Engineer: The binder covers a largely helical surface, rich in charged side chains, on the HTH cro/C1-type domain-containing protein from Phascolarctobacterium.

The target sequence is: MEKSTEDLQSELTQAQSYDEFYYKNTSEIKFPSAVDYLNYLLDLKGITNKADFIKKTNLERTYVYHILNGNKNPGRDKLIILALAAQANITETQNLLKYAGERPLYVRDRRDGLIFYAIEHGKDLDAVNILLDENNLEILK

The starting design, an 85-residue minibinder, is: SETRDFLAKLLRDLRAAIEQYRAAGGDEDDLGEEEFLSFRAKFERFDAQGGSDEDYAAFYKANEDVIHAQIRRLLKIREKLRAMQ

Structure prediction before any mutation:
């Protein structure tokens, strides 16, 4: 059984000690790695052909395999590329960024807003990059 | 159709980018022009038939890999052009 973040925050606010909270909630204090979440997304989306997935990223093949094996930590734009190639929705993309310790897509930032819009409208990486380029924004590479 | 208009614009923009790169003295071996010309000819033959929106959607789906290669070529040439400024 999982608790909402709001429930956990309320418990922390009401807790008599942190150890009390921790003992009660040990199973809730786990945070998936970005690579574990990415591999989960590939399975969830039925993406079994890694070569096809890698082709969609337009990233170097060995680099992507190192990411999937946990040997490399991709930067923020790389994570967005991987999310798009995995056909992640906006919630899944924001989770991937969060689990990697990266800033979420923030809609008041023009570039992030365009990426957010594109994900919500089912655009793939190459379509997003055309939109970014046409708006004089740095593409995802 | 929206799909037709997208493809026509993509090919026009890619042609223009190739010409600009060549005029700027860029290395012609970087362009992938043979692949561009081959696909443009295929699209022009298809487009001449005056199909429905559904025909263009099917064309896009059937040629998805090569269309994405053209998009990536356009973006790469534009990046090279900016670097020559």

How do they meet?

Analyst: Mainly through binder helix 3, which lies along the target's Asp126, Ile130 and Asp133 and reaches its Lys55 and Asn58. Helix 1 approaches target Glu134. All structures and outcomes here are computed predictions, unverified by measurement.

Engineer: I71V+R72K: keep or toss, binding-wise?

Analyst: Keep; predicted binding improves, making this the working design. On helix 3, the smaller Val71 still rests against target Asp126 and Ile130. Lys72 only grazes target Asn58, giving up arginine's hydrogen bonds and its salt bridge to Asp126. Meanwhile, binder Phe6 gains contact with target Ala127 and Ile130, and binder Tyr60 hydrogen-bonds to target Asp124. The binder may settle more comfortably, though neither edit can take sole credit.

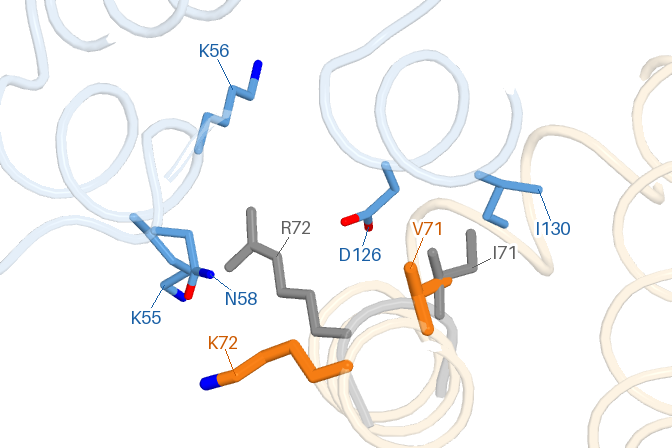
I71V+R72K near target Lys55, Lys56, Asn58, Asp126 and Ile130, with old side chains gray, new ones orange and target residues blue. These views use one predicted model apiece and draw its polar contacts as dashes; the description keeps to bonds found in a majority of the models.

Engineer: What is the expected affinity change for E64D+H68A?

Analyst: A decrease. Binder His68 nestles against and hydrogen-bonds to target Asn58 and Asp126, whereas alanine hardly reaches Asp126. Position 64 loses only a glancing touch on target Lys56, so the missing histidine is the likelier cause.

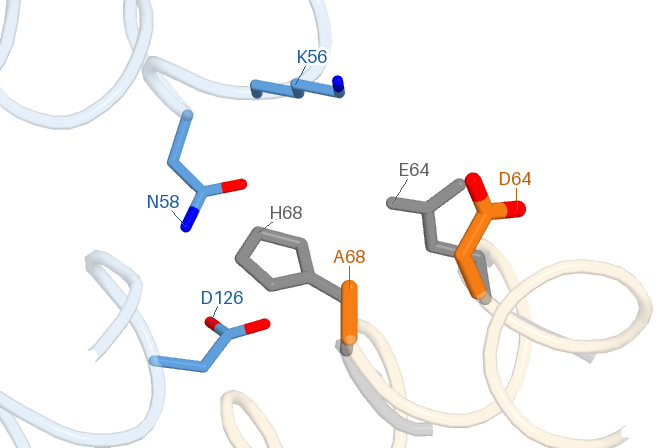
E64D+H68A with target Lys56, Asn58 and Asp126.

Engineer: If we swap in K72Q, does the binder hold on any differently?

Analyst: Yes, it is predicted to hold on better, and the edit carries forward. Where lysine skims target Asn58, Gln72 hydrogen-bonds to both Asn58 and Asp126. Its neutral amide can donate and accept hydrogen bonds, which plausibly suits that pair.

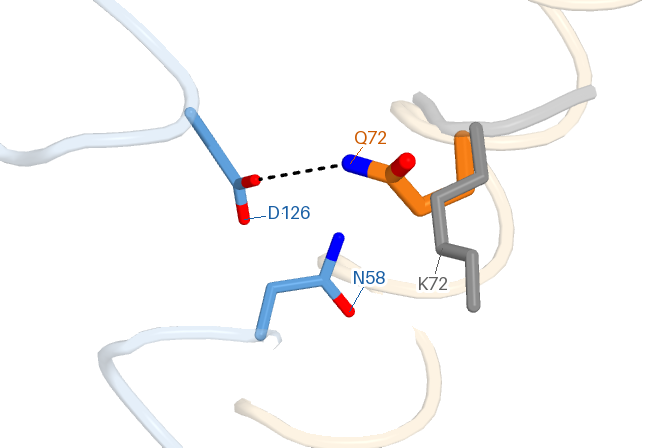
K72Q with target Asn58 and Asp126.

Engineer: Does binding get worse or better with R82V?

Analyst: Worse, the prediction says. Arg82, near the end of helix 3, forms a salt bridge with target Asp133. Valine, short and uncharged, makes no lasting contact.

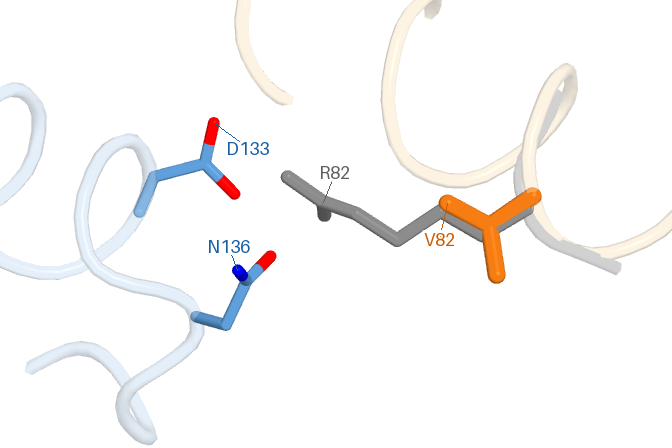
R82V with target Asp133 and Asn136.

Engineer: D65G+L75V: keep or toss?

Analyst: Toss; modelled binding worsens sharply. Gly65 forfeits the salt bridge to target Lys55. Val75 touches target Asp133 and Ile139 but loses leucine's contact with Asn129 and Ile130, and binder Gln72 lets go of target Asp126. Glycine may also loosen the helix; either edit could be responsible.

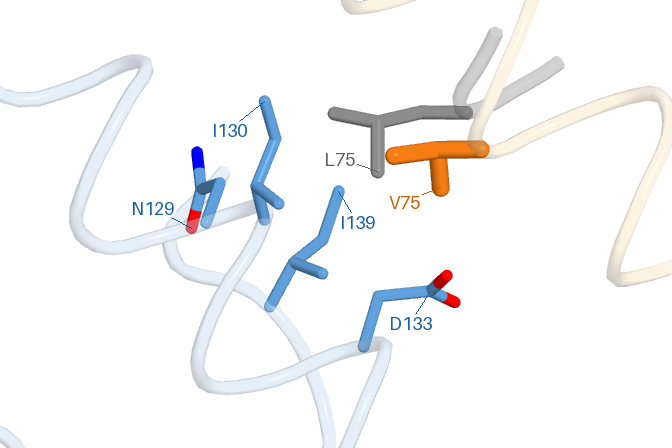
L75V with target Asn129, Ile130, Asp133 and Ile139.

Engineer: What affinity change is expected for H68S?

Analyst: None to speak of, so His68 stays. Serine keeps the hydrogen bond to target Asp126, although the ring's packing disappears and binder positions 68 and 72 both stop bonding to target Asn58. Set beside the alanine variant, this suggests that bonding to Asp126 matters more than bulk.

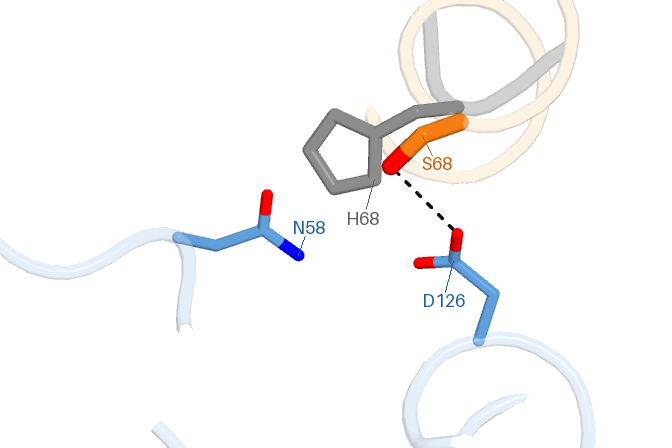
H68S with target Asn58 and Asp126.

Engineer: With E2D+K9E swapped in, does the hold change?

Analyst: Not really; it is predicted to be as before, and neither edit is adopted. Helix 1 loses its salt bridges from Glu2 to target Lys123 and from Lys9 to target Glu134, which now faces a like charge. Perhaps water screens these pairs enough that they contribute little.

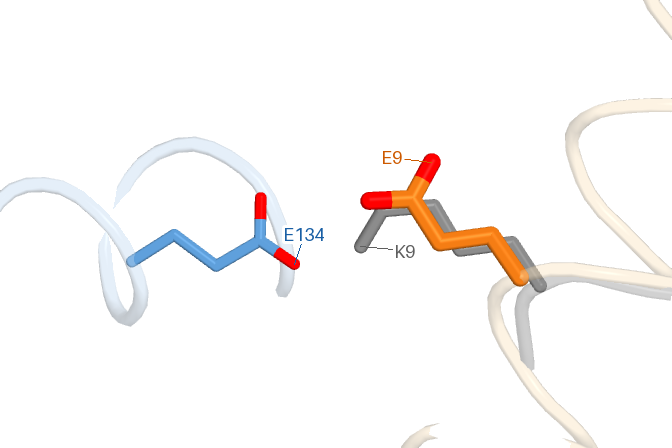
K9E with target Glu134.

Engineer: Is binding worse or better with the L10Y+Q72R variant?

Analyst: Far worse, as modelled. Arg72 replaces glutamine's contacts with a salt bridge to target Asp126 and hydrogen bonds to Asn58 and the backbone of Lys55 and Lys56, while binder His68 loses its bond to Asn58. Those contacts hardly explain the drop. Position 10, on helix 1, has no persistent target contact either way, so tyrosine might disturb the binder's own fold.

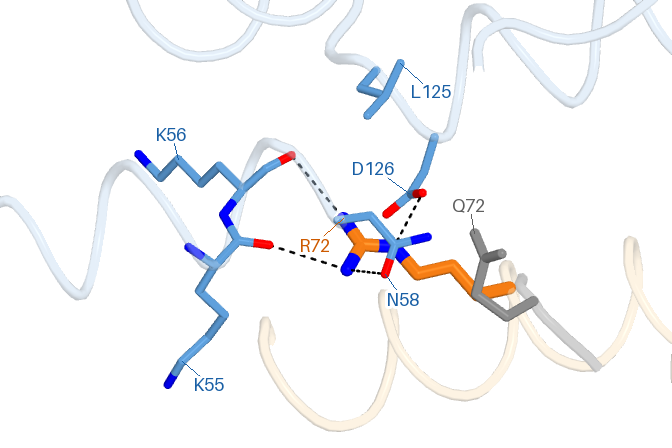
Q72R with target Lys55, Lys56, Asn58, Leu125 and Asp126.

Engineer: And L10D+Q72R, keep or toss?

Analyst: Toss; computed binding is again much worse. Arg72 makes the same contacts, binder His68 disengages from target Asn58, and Asp10 stays off the target. A charge replacing leucine could destabilize the binder, but both variants share Arg72, so the causes remain entangled.

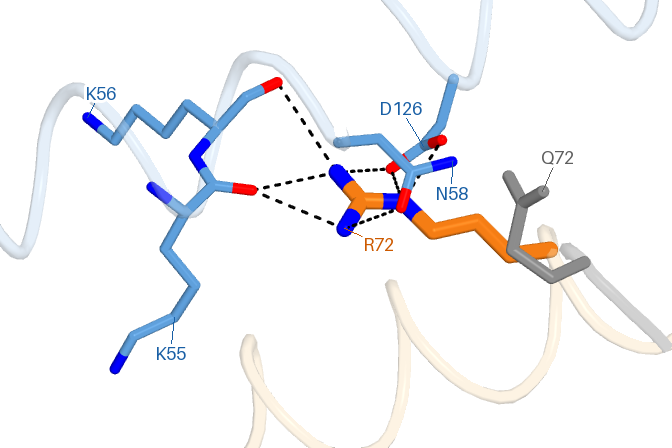
Q72R with target Lys55, Lys56, Asn58 and Asp126.

Engineer: What is the expected affinity change for Y60H+E64D?

Analyst: Essentially none, and the working design stands. On helix 3, His60 merely brushes target Asp124, where tyrosine makes a hydrogen bond, and Asp64 loses the faint contact with target Lys56. Both interactions appear dispensable.

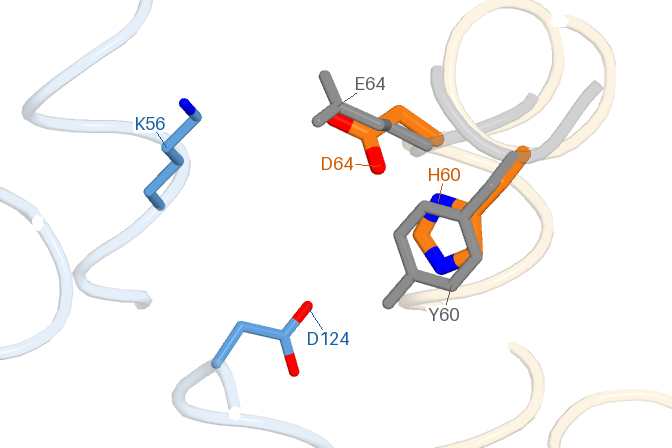
Y60H+E64D with target Lys56 and Asp124.

Engineer: If we swap in F6Y+S38A, does the binder hold on differently?

Analyst: Yes, its predicted hold improves, and both edits join the working design. Binder Phe6 by now touches only target Ala127, while Tyr6 also reaches Ile130, perhaps covering this nonpolar patch more fully. Position 38, on helix 2, has no regular target contact, but alanine favors helices and could also contribute.

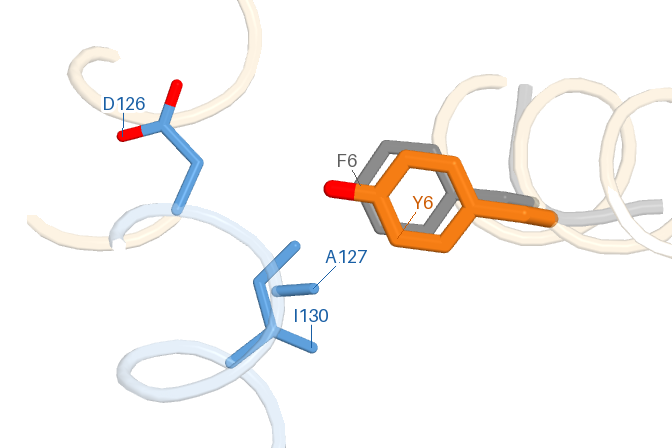
F6Y with target Asp126, Ala127 and Ile130.

Engineer: Can you tell me whether K9Y+R82H makes binding worse or better?

Analyst: Much worse, by prediction, and the binder shifts position. Tyr9 and His82 lose the salt bridges to target Glu134 and Asp133, respectively. Since an earlier variant tolerates losing Lys9, whereas R82V alone hurts, I suspect position 82 more.

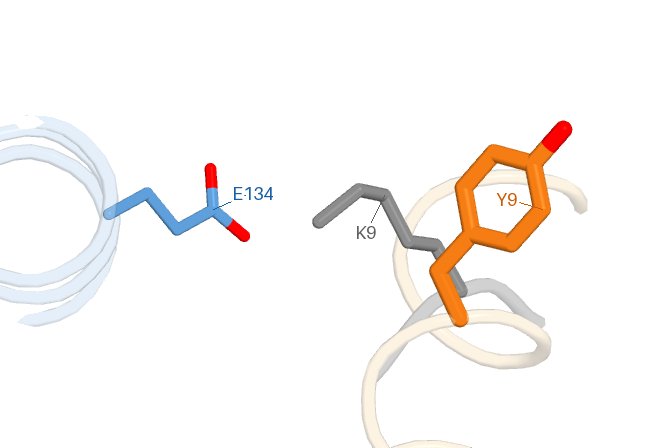
K9Y with target Glu134.

Engineer: V71H+R82H: keep or toss?

Analyst: Toss; predicted binding falls steeply, and the binder cannot be placed reliably, so its new contacts are unknown. A larger, polar histidine may fit poorly where Val71 meets target Asp126 and Ile130, but the arginine that pairs with target Asp133 is gone too.

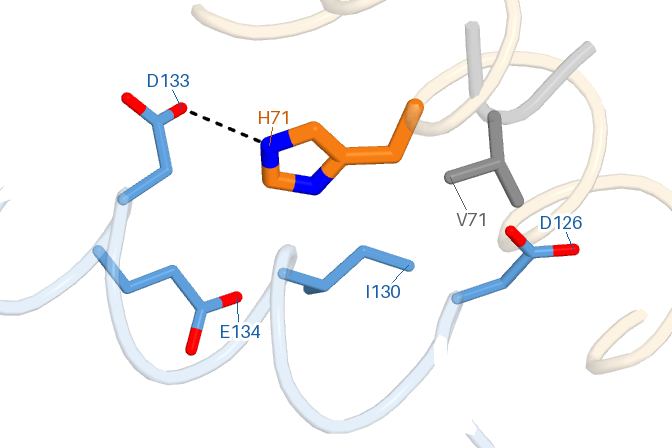
V71H with target Asp126, Ile130, Asp133 and Glu134.

Engineer: What affinity change should we expect from R78Y+E79D?

Analyst: A large predicted decrease, with no dependable binding arrangement. In the working design, Arg78 forms a salt bridge with target Asp133, while Glu79 scarcely meets target Lys141. Removing the positive charge seems the likelier problem, though the edits are not separated.

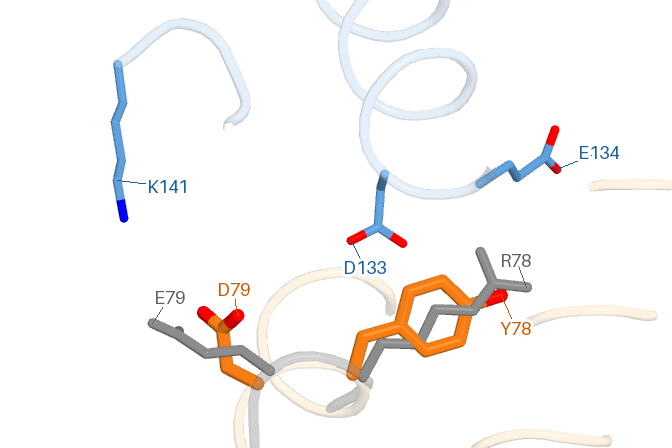
R78Y+E79D laid onto the earlier design's pose, with target Asp133, Glu134 and Lys141.

Engineer: Does swapping in Y6K+Y60R alter the hold?

Analyst: Yes, the modelled hold weakens greatly. Lys6 abandons target Ala127 and Ile130 and brings a positive charge near target Lys123, which loses its bridge to binder Glu2. Arg60 drops the hydrogen bond to target Asp124. A new bridge from binder Glu79 to target Lys141 evidently cannot compensate. The earlier tolerance of His60 points tentatively to position 6.

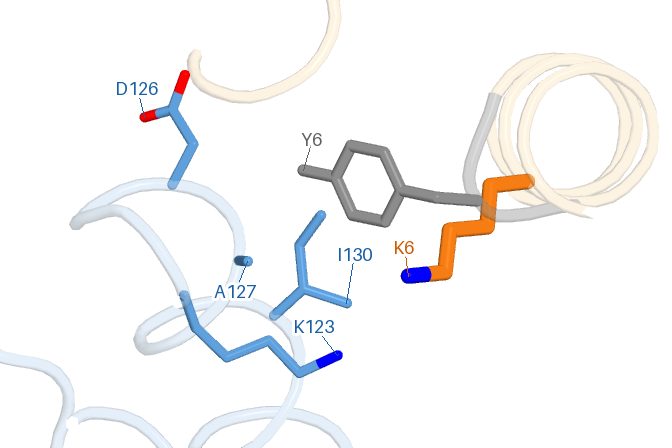
Y6K with target Lys123, Asp126, Ala127 and Ile130.

Engineer: Does binding get worse or better with R82Y?

Analyst: Far worse, in the prediction, with the binder's placement uncertain. Tyrosine cannot replace arginine's salt bridge to target Asp133. Valine and histidine also lack a dependable positive charge, which may be their common shortcoming.

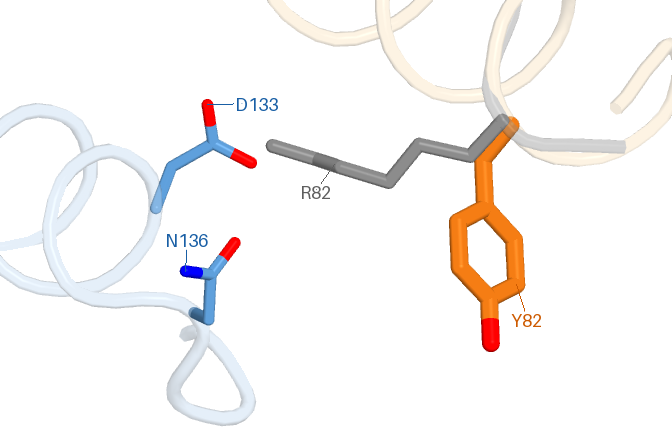
R82Y laid onto the earlier design's pose, with target Asp133 and Asn136.

Engineer: Which design comes out best overall?

Analyst: The one carrying F6Y+S38A+I71V+R72Q relative to the start. It is predicted to bind far better, with a confidently modelled interface.

Its sequence is: SETRDYLAKLLRDLRAAIEQYRAAGGDEDDLGEEEFLAFRAKFERFDAQGGSDEDYAAFYKANEDVIHAQVQRLLKIREKLRAMQ

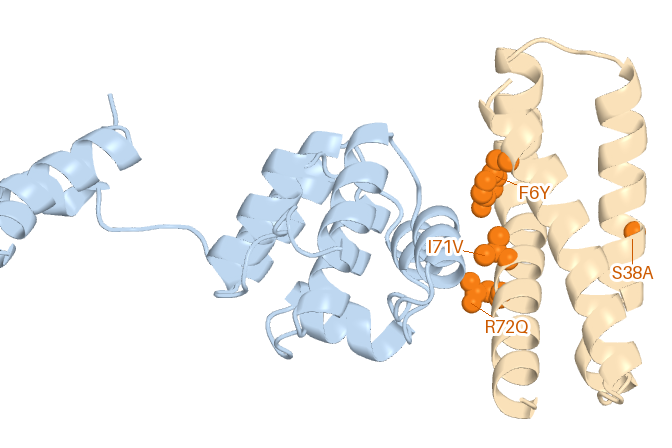
The whole final complex, with the target pale blue, the binder pale orange and side chains that differ from the start as orange spheres.

Engineer: So what does this target want from a binder?

Analyst: The predictions favor a helix 3 with arginine facing target Asp133 at position 82 and probably 78. They favor aliphatic side chains at 71 and 75, along the target helix bearing Ile130, and hydrogen-bonding partners for target Asp126: glutamine at 72, and histidine or serine at 68. On helix 1, they favor an aromatic residue at 6, over target Ala127 and Ile130. Binder Asp65 and Leu10 seem worth retaining, though that evidence comes from paired edits.

Binder positions 2, 9, 60 and 64 tolerate some change. The predictions discourage removing positive charge beside target Asp133, putting charged or strongly polar groups on the nonpolar patch, and assuming that a richer contact network, like that of binder Arg72, means a better design.